# Side-chain substitutions in a minibinder designed against BcsD

The target was the cellulose biosynthesis protein BcsD from Morganellaceae, or possibly a single domain of it. The site was largely helical. One stretch ran from Ala4 to Tyr19 and mixed aliphatic residues with the charged Lys7, Asp14 and Arg18, while the remainder was rich in aromatic rings, including Phe41, Trp43, Trp62, Phe65 and Trp74. All structures and binding effects described here were inferred by computation, and none was observed experimentally.

Target sequence: MTQAENKLRDIGKDIAQRYPLPDSENIQSLESHINQVLTLFKWGFVTISPAMSELLLVHCAWPHFSANEEEANWRAASASVLEGLYEGWLTHQGGNDKMHVHRQATDAKDAFIFRYANSSSDK

Starting binder, 94 residues: NRRRSLFSNEDLEEFFEELRRFFRALRRARGEEVDEEEIEEEVEEFFIENLPVFLRLLILKFLSPKKYRKIIEKIFKEAKNPEEFVRIAKELLQ

Co-folded model of the target and the binder:
Amino acid sequence: MTQAENKLRDIGKDIAQRYPLPDSENIQSLESHINQVLTLFKWGFVTISPAMSELLLVHCAWPHFSANEEEANWRAASASVLEGLYEGWLTHQGGNDKMHVHRQATDAKDAFIFRYANSSSDK
Amino acid sequence: NRRRSLFSNEDLEEFFEELRRFFRALRRARGEEVDEEEIEEEVEEFFIENLPVFLRLLILKFLSPKKYRKIIEKIFKEAKNPEEFVRIAKELLQ
Repeated sequence: MTQAENKLRDIGKDIAQRYPLPDSENIQSLESHINQVLTLFKWGFVTISPAMSELLLVHCAWPHFSANEEEANWRAASASVLEGLYEGWLTHQGGNDKMHVHRQATDAKDAFIFRYANSSSDK
Repeated sequence: NRRRSLFSNEDLEEFFEELRRFFRALRRARGEEVDEEEIEEEVEEFFIENLPVFLRLLILKFLSPKKYRKIIEKIFKEAKNPEEFVRIAKELLQ
């Protein structure tokens, strides 16, 4: 389980390196660049909001599969890939090696919530 | 593309090799030359445009290897073009 999640994060990071974003001057252009790539991937869209020393990323409209029992596994796996993808992109945009992307627990069925934040408090 | 085929993740590299094998088989079935540079470009484009399906297959490779192998085997037996690859994968992943 944890091994699979780490491998999926690594896949997301590899994809980010293969499809790097243009340099972005502000959050609005970063969001726009990411959404252009997500459209190409057919993997939904993101809304990015600043918060104190963090970024909040709300990802919506990823493709779903029909089986409910398989949906939870697909959702968890997708979250792992997206963590790696966003972390790879954001680090390339000038983030330091102490900032990481982690999913935030939510009851929302139609959205992922990720935080891009300093990991020094997360040990 | 300097070392893009050498991903740090072995499972992603293995999956890309399956895609290369599929495209080689298609060219051989059509009596066409196997040009590895063209195949690599086609595989990369194919992967990008169908990313959700291929990530689902990669996830299945980890969680249910027997089912993954059955899907890949059926695709290689039945798919005559890349669009059929994706169609069969989607049907069997349900």

The binder initially met the target through two helices. From the first, Ser8 hydrogen-bonded to the target's Asp14, and Asp11 paired with its Lys7. From the second, Glu44 formed a salt bridge with the target's Arg18, while Ile48, Leu51, Leu55, Arg56, Ile59 and Phe62 supplied packing. Each mutant was built on, and compared with, the best design so far, termed the incumbent. All substitutions were in the binder.

## 1. Phe47→Leu and Arg56→Leu

Replacing both Phe47 and Arg56 with leucine gave a poorer predicted binder. In the second helix, Phe47 had only grazed the target's Ile15, whereas Arg56 had lain against its Trp74, a ring well suited to arginine's long, flat-ended side chain. The mutant could not be placed reliably on the target, and the two effects could not be separated.

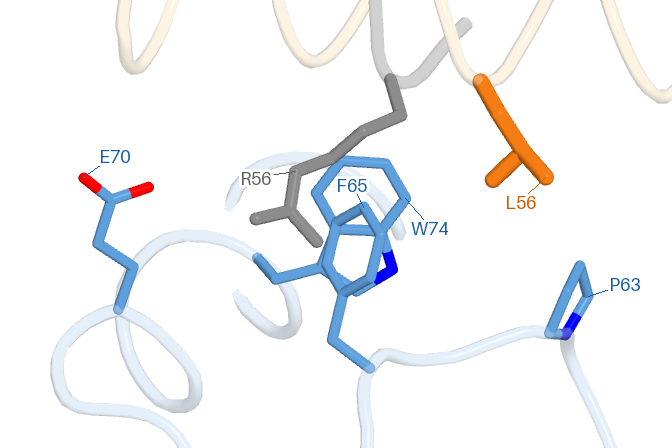
Arg56→Leu near the target's Pro63, Phe65, Glu70 and Trp74, with the old side chain in gray, the new one in orange and target residues in blue. Dashes in these pictures mark polar contacts in a single prediction; the text goes by what most predictions agree on, which may be fewer bonds.

## 2. Pro52→Thr

Pro52→Thr, midway along the second helix, produced a much better predicted binder and became the incumbent. Proline had made only marginal contact with the target's Phe41, Lys42 and Pro63. Threonine hydrogen-bonded to the target's Trp43 and packed against Pro63 and Trp74, its hydroxyl and methyl groups apparently suiting both roles. Removing proline may also have regularized the helix. Elsewhere, the binder's Glu44 gained a hydrogen bond and packing with the target's Tyr19, and the backbone of its Glu49 bonded to the target's Lys42.

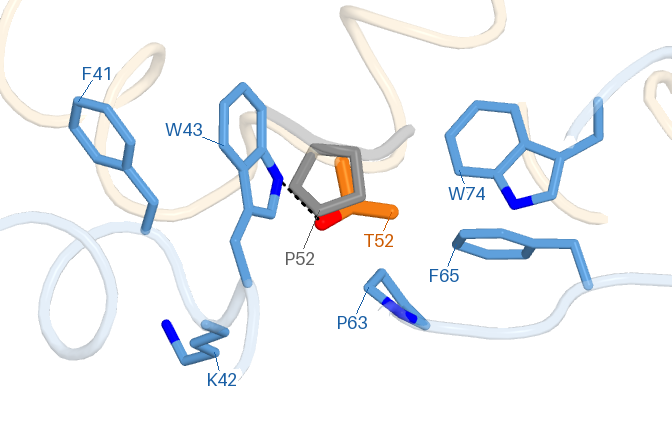
Pro52→Thr among the target's Phe41, Lys42, Trp43, Pro63 and Trp74.

## 3. Glu44→Leu

With Glu44→Leu, the design was a much poorer predicted binder. Glutamate had engaged the target's Arg18 through a salt bridge and its Tyr19 through a hydrogen bond and packing. Leucine, which has no polar group, merely rested against Arg18. The binder shifted, and its first helix lost contacts with the target's Lys7, Asp14 and Arg18, suggesting that the carboxylate had helped hold it in register.

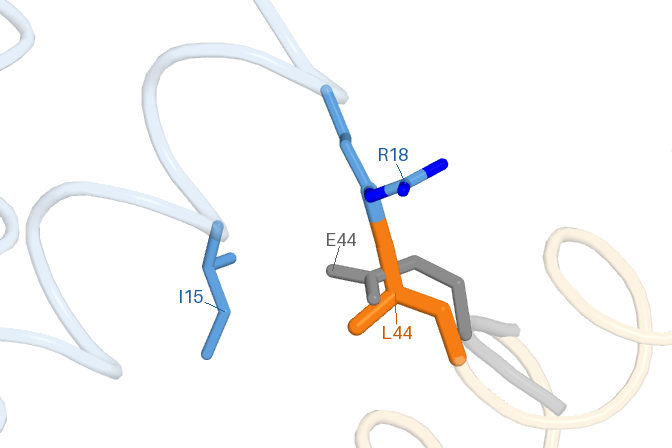
Glu44→Leu beside the target's Ile15 and Arg18, with the old binder laid onto the new pose.

## 4. Leu6→Lys and Ile48→Ala

Combining Leu6→Lys with Ile48→Ala yielded a much poorer predicted binder. Leu6, in the first helix, had scarcely reached the target's Gln17, and lysine found no stable partner. Ile48 had spanned the target's Tyr19 and Leu40, but the shorter alanine retained only Tyr19. The hydrogen bonds from the binder's Glu44 and Glu49 also disappeared. Lost bulk at position 48 was the likelier cause, although this mutant did not isolate it.

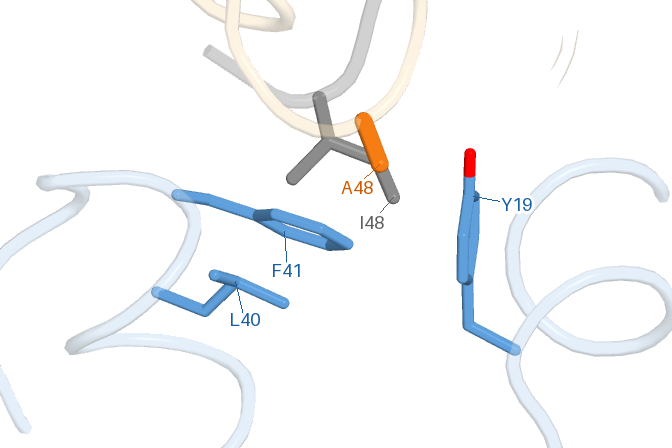
Ile48→Ala facing the target's Tyr19, Leu40 and Phe41.

## 5. Phe7→His and Leu55→Phe

The mutant carrying Phe7→His and Leu55→Phe was a much poorer predicted binder. Phe7 had brushed the target's Asp14 and Arg18, while Leu55 had nestled among its Trp43, Trp62, Trp74 and Val81. A rigid phenyl ring may have been too large for that hydrophobic pocket, but no dependable pose emerged in which to check, and the histidine may have contributed.

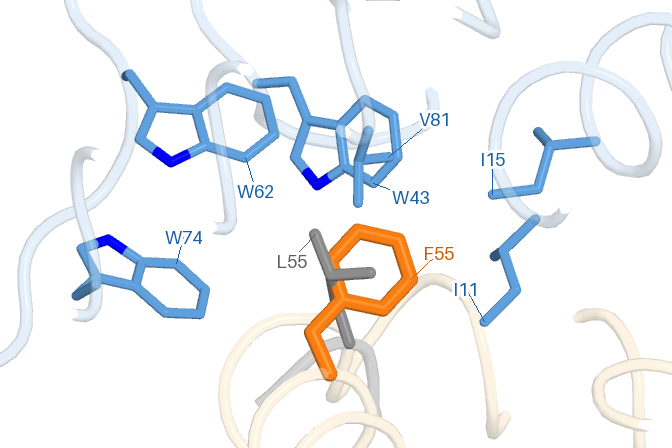
Leu55→Phe among the target's Trp43, Trp62, Trp74 and Val81.

## 6. Phe47→Val and Leu55→Ile

A much poorer predicted binder resulted from Phe47→Val with Leu55→Ile. Phe47 had lain at the fringe of the target's Tyr19, and again the mutant's placement was uncertain. Isoleucine matches leucine in size but branches nearer the backbone, so the tryptophan-lined pocket may have been selective for shape. Both new residues also favor helices less than leucine does.

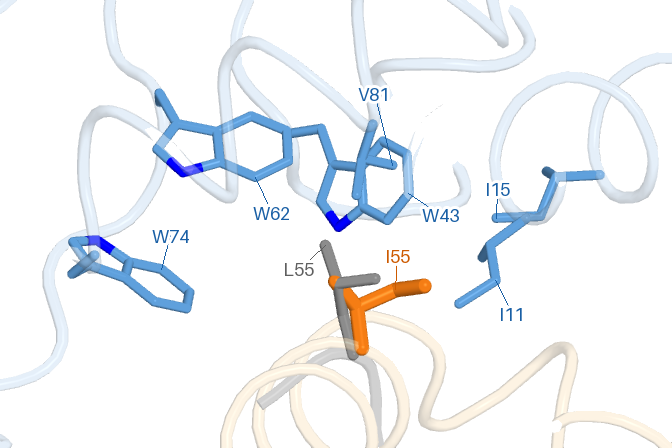
Leu55→Ile with the target's Trp43, Trp62, Trp74 and Val81.

## 7. Ser8→Asp and Phe16→Leu

Ser8→Asp and Phe16→Leu, both in the first helix, left a comparable predicted binder, and the incumbent was kept. Asp8 still hydrogen-bonded to the target's Asp14, through the backbone, but brought a like charge close to it. Leu16 gave up phenylalanine's packing on the target's Arg18. The binder's Phe7 meanwhile settled against the target's Ile15, Arg18 and Tyr19, perhaps offsetting these changes and the loss of the salt bridge from Asp11.

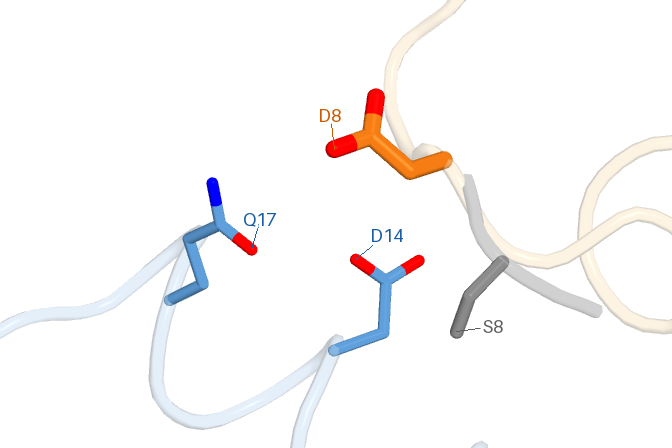
Ser8→Asp near the target's Asp14 and Gln17, with the old binder superimposed on the new pose.

## 8. Ile48→Tyr and Arg56→Leu

Together, Ile48→Tyr and Arg56→Leu made a much poorer predicted binder. Tyrosine lay against the target's Arg18 and Tyr19, abandoning Leu40, while leucine met its Pro63 in place of Phe65 and Trp74. The binder moved, and new contacts along its second helix came with losses along its first. Either an oversized ring at position 48 or the loss of arginine's reach could have displaced it.

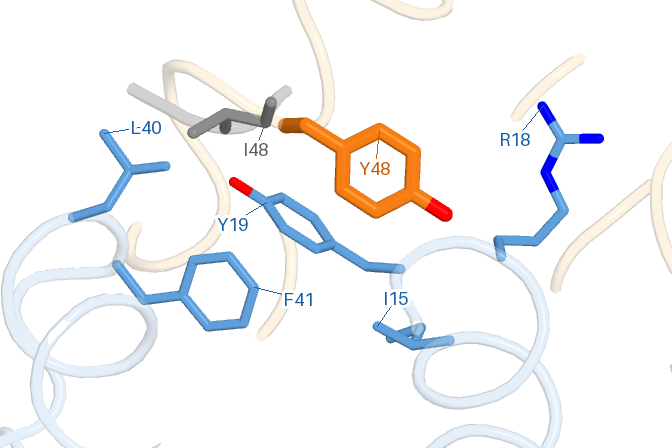
Ile48→Tyr near the target's Arg18, Tyr19, Leu40 and Phe41.

## 9. Leu6→Glu and Ile48→Ala

Pairing Leu6→Glu with Ile48→Ala gave a much poorer predicted binder. Glu6 formed no lasting contact, and Ala48 only skimmed the target's Phe41, having lost Tyr19 and Leu40. The binder's Glu44 and Glu49 again lost their hydrogen bonds. The same outcome with either charge at position 6 pointed toward the shared alanine.

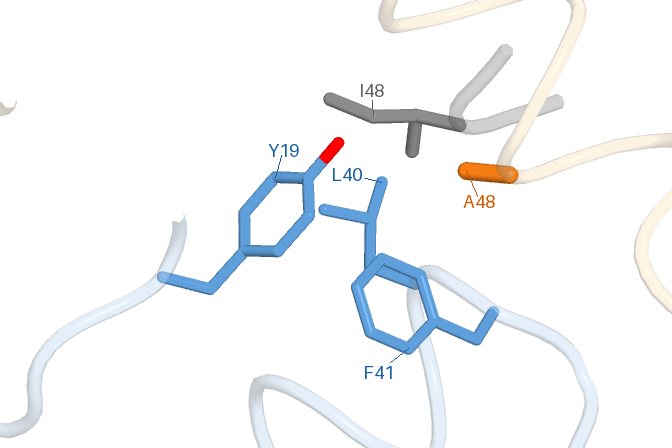
Ile48→Ala opposite the target's Tyr19, Leu40 and Phe41.

## 10. Leu6→Lys

On its own, Leu6→Lys was an equivalent predicted binder and was not retained. The faint contact with the target's Gln17 vanished, and the binder's Asn9 exchanged packing on the target's Ile11 for Asp14. Because the lysine was tolerated, the decline in mutant 4 could reasonably be assigned to Ile48→Ala.

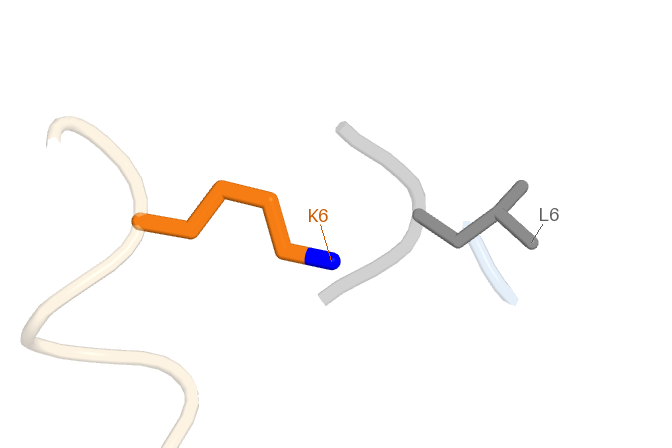
Leu6→Lys, with the old binder laid onto the new pose and no target residue near enough to be drawn.

## 11. Ser64→Tyr

Ser64→Tyr, in the loop after the second helix, was a poorer predicted binder. Serine had no persistent partner, whereas the longer tyrosine reached the target's Asn73 with a hydrogen bond. However, the binder's Asn9 left the target's Ile11, and its Glu49 lost the backbone bond to Lys42. The new bond evidently brought no net benefit, although the contacts did not clearly explain the decline.

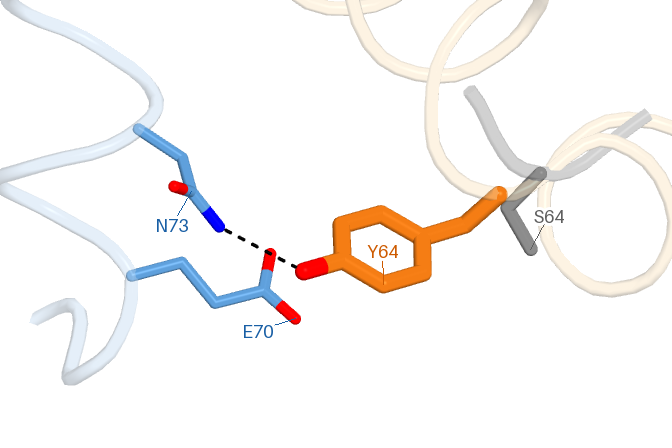
Ser64→Tyr near the target's Glu70 and Asn73.

## 12. Phe62→Val and Ser64→Tyr

When Phe62→Val accompanied Ser64→Tyr, the result was a better predicted binder, and both were carried forward. At the end of the second helix, Phe62 had packed on the target's Lys7, Leu8 and Ile11, and valine instead met Ala4, Lys7 and Leu8. Tyr64 made no stable contact. Since tyrosine alone had been unfavorable, valine probably supplied the gain, perhaps by fitting more compactly against the target's helix, though it was never tested without the tyrosine.

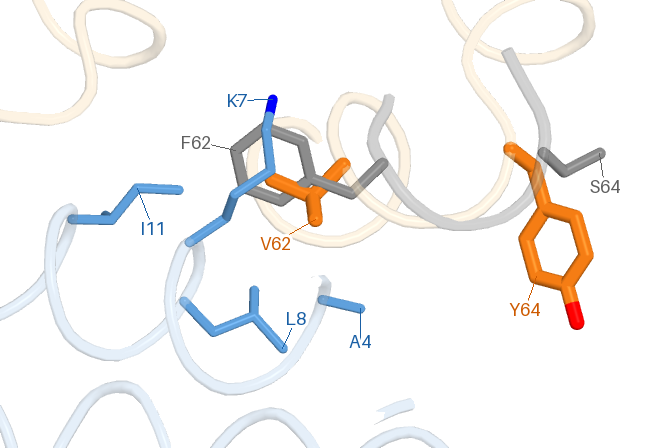
Phe62→Val and Ser64→Tyr, shown with the target's Ala4, Lys7, Leu8 and Ile11.

## 13. Arg3→Tyr and Glu44→Leu

Arg3→Tyr with Glu44→Leu was a poorer predicted binder than the new incumbent. Position 3, in the opening loop, had no consistent contact with either side chain. Leu44 once more replaced the polar bonds to the target's Arg18 and Tyr19 with simple packing on Arg18, and the binder's Asp11 lost its salt bridge. Together with mutant 3, this implicated the missing carboxylate.

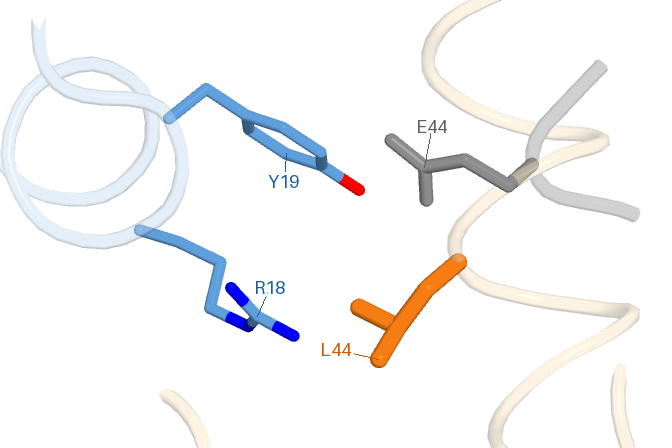
Glu44→Leu beside the target's Arg18 and Tyr19.

## 14. Arg4→Phe and Gln94→Lys

Substitutions near the two termini, Arg4→Phe and Gln94→Lys, gave a similar predicted binder and were set aside. Position 4 remained without a stable partner, and position 94 traded a glancing contact with the target's Phe65 for one with its Glu70. Although their charges were complementary, lysine and glutamate formed no salt bridge.

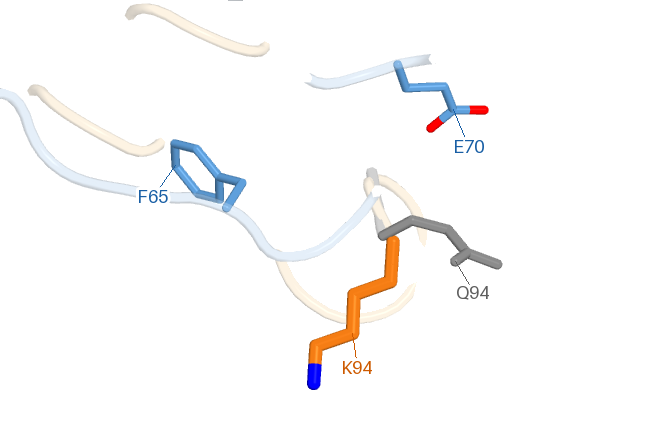
Gln94→Lys near the target's Phe65 and Glu70.

## 15. Leu12→Asp and Phe16→Glu

Introducing Leu12→Asp and Phe16→Glu into the first helix made a poorer predicted binder. Glu16 replaced packing on the target's Arg18 with a salt bridge. Asp12, however, packed on the target's Ile11 and put a negative charge beside Asp14, where leucine had rested. The binder's Asp11 also lost its salt bridge to the target's Lys7. Repulsion and lost hydrophobic surface plausibly outweighed the new ion pair.

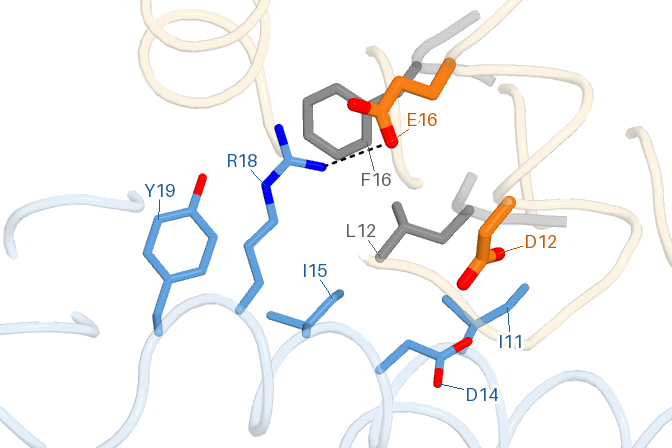
Leu12→Asp and Phe16→Glu along the target's Ile11, Asp14, Ile15 and Arg18.

## 16. Phe47→Ala and Leu58→Gln

Phe47→Ala with Leu58→Gln was neither a better nor a poorer predicted binder, so the incumbent stood. Alanine grazed the target's Tyr19 as phenylalanine had. Glutamine loosened leucine's contact with the target's Ile11, while the binder's Ile59 gained packing on Val81. The apparently dispensable ring at position 47 suggested that mutants 1 and 6 had suffered mainly from their changes at Arg56 and Leu55.

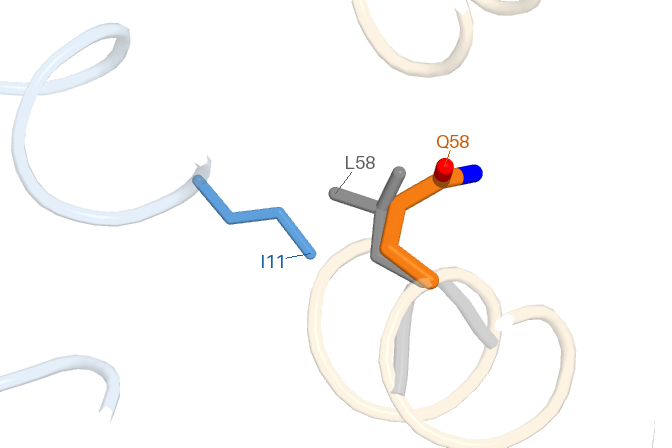
Leu58→Gln beside the target's Ile11.

## 17. Glu13→Asp and Glu49→Tyr

Glu13→Asp and Glu49→Tyr gave an essentially unchanged predicted binder and were not adopted. Neither acid at position 13 engaged the target. Tyr49 lost the backbone hydrogen bond to the target's Lys42 and remained only loosely in contact, while the binder's Arg56 gained a salt bridge with the target's Glu71. These changes may have cancelled, or each may have mattered little.

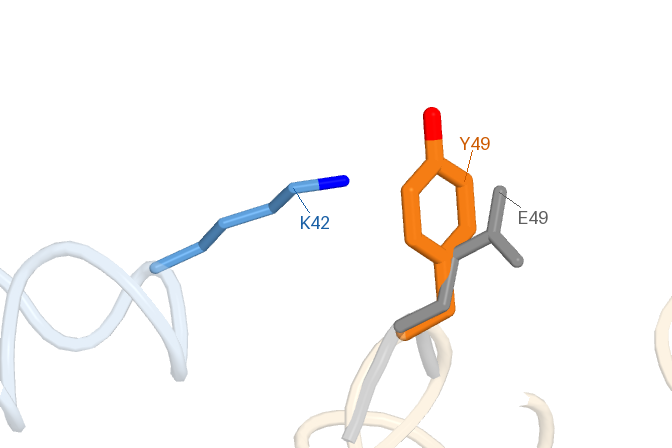
Glu49→Tyr near the target's Lys42.

## 18. Asn9→Ser and Leu51→Ser

The double substitution Asn9→Ser and Leu51→Ser yielded a better predicted binder, which became the incumbent. Asn9 had hydrogen-bonded to the backbone of the target's Lys7 and packed on Asp10 and Ile11, whereas serine only skirted Asp10 and Asp14. Ser51 kept leucine's contacts with the target's Phe41 and Trp43, and the binder's Ile48 now reached Phe41, although Glu49 lost its backbone bond. Smaller side chains may have allowed closer seating, but the contacts explained the gain poorly, and neither serine could be credited alone.

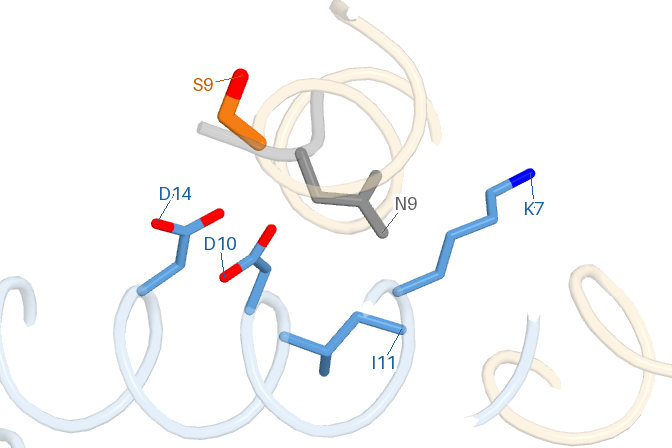
Asn9→Ser near the target's Lys7, Asp10, Ile11 and Asp14.

## 19. Glu44→Asp

Shortening the acid by Glu44→Asp gave a comparable predicted binder, and glutamate was retained. Aspartate preserved the salt bridge with the target's Arg18 and both the hydrogen bond and packing with its Tyr19. Set against the leucine mutants, this suggested that the carboxylate mattered more than side-chain length.

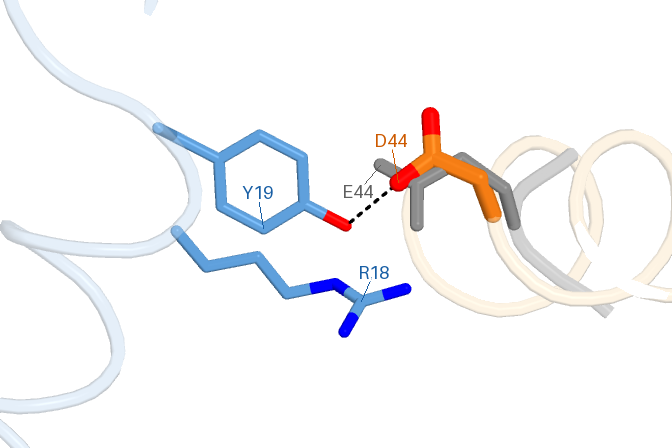
Glu44→Asp with the target's Arg18 and Tyr19.

## The resulting design and the preferences of BcsD

The best design overall was mutant 18, which carried Asn9→Ser, Leu51→Ser, Pro52→Thr, Phe62→Val and Ser64→Tyr. It was a much better predicted binder than the starting design, and its interface was modelled with confidence, with Tyr64 again hydrogen-bonding to the target's Asn73.

Final binder: NRRRSLFSSEDLEEFFEELRRFFRALRRARGEEVDEEEIEEEVEEFFIENSTVFLRLLILKVLYPKKYRKIIEKIFKEAKNPEEFVRIAKELLQ

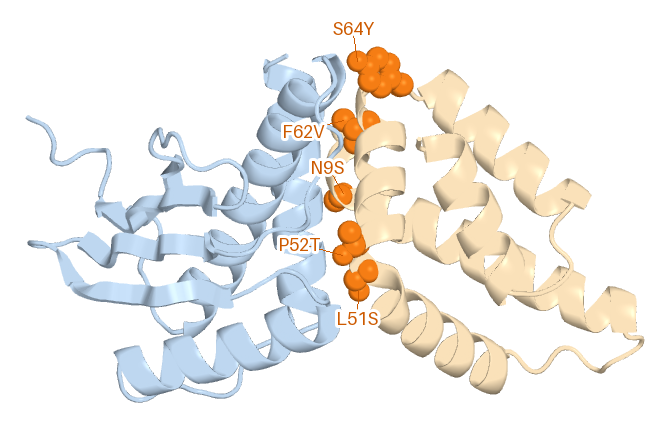
The whole final complex, with the target in pale blue, the binder in pale orange and the side chains that differ from the start as orange spheres.

The predictions favored an interface carried by the binder's second helix. The clearest preferences were for an acid at position 44, facing the target's Arg18 and Tyr19, and for threonine over proline at 52, bonding to its Trp43. Less directly, they favored a medium-sized aliphatic residue at 48 against the target's Tyr19 and Leu40, leucine at 55 in its tryptophan pocket, arginine at 56 against its Phe65 and Trp74, and a compact valine at 62. Serines at 9 and 51 were favored as a pair, while the termini and position 47 appeared permissive.

The predictions disfavored leucine at 44 and alanine at 48. On the evidence of double mutants alone, they also argued against tyrosine at 48, phenylalanine or isoleucine at 55, leucine at 56, and an acid at 12 beside the target's Asp14.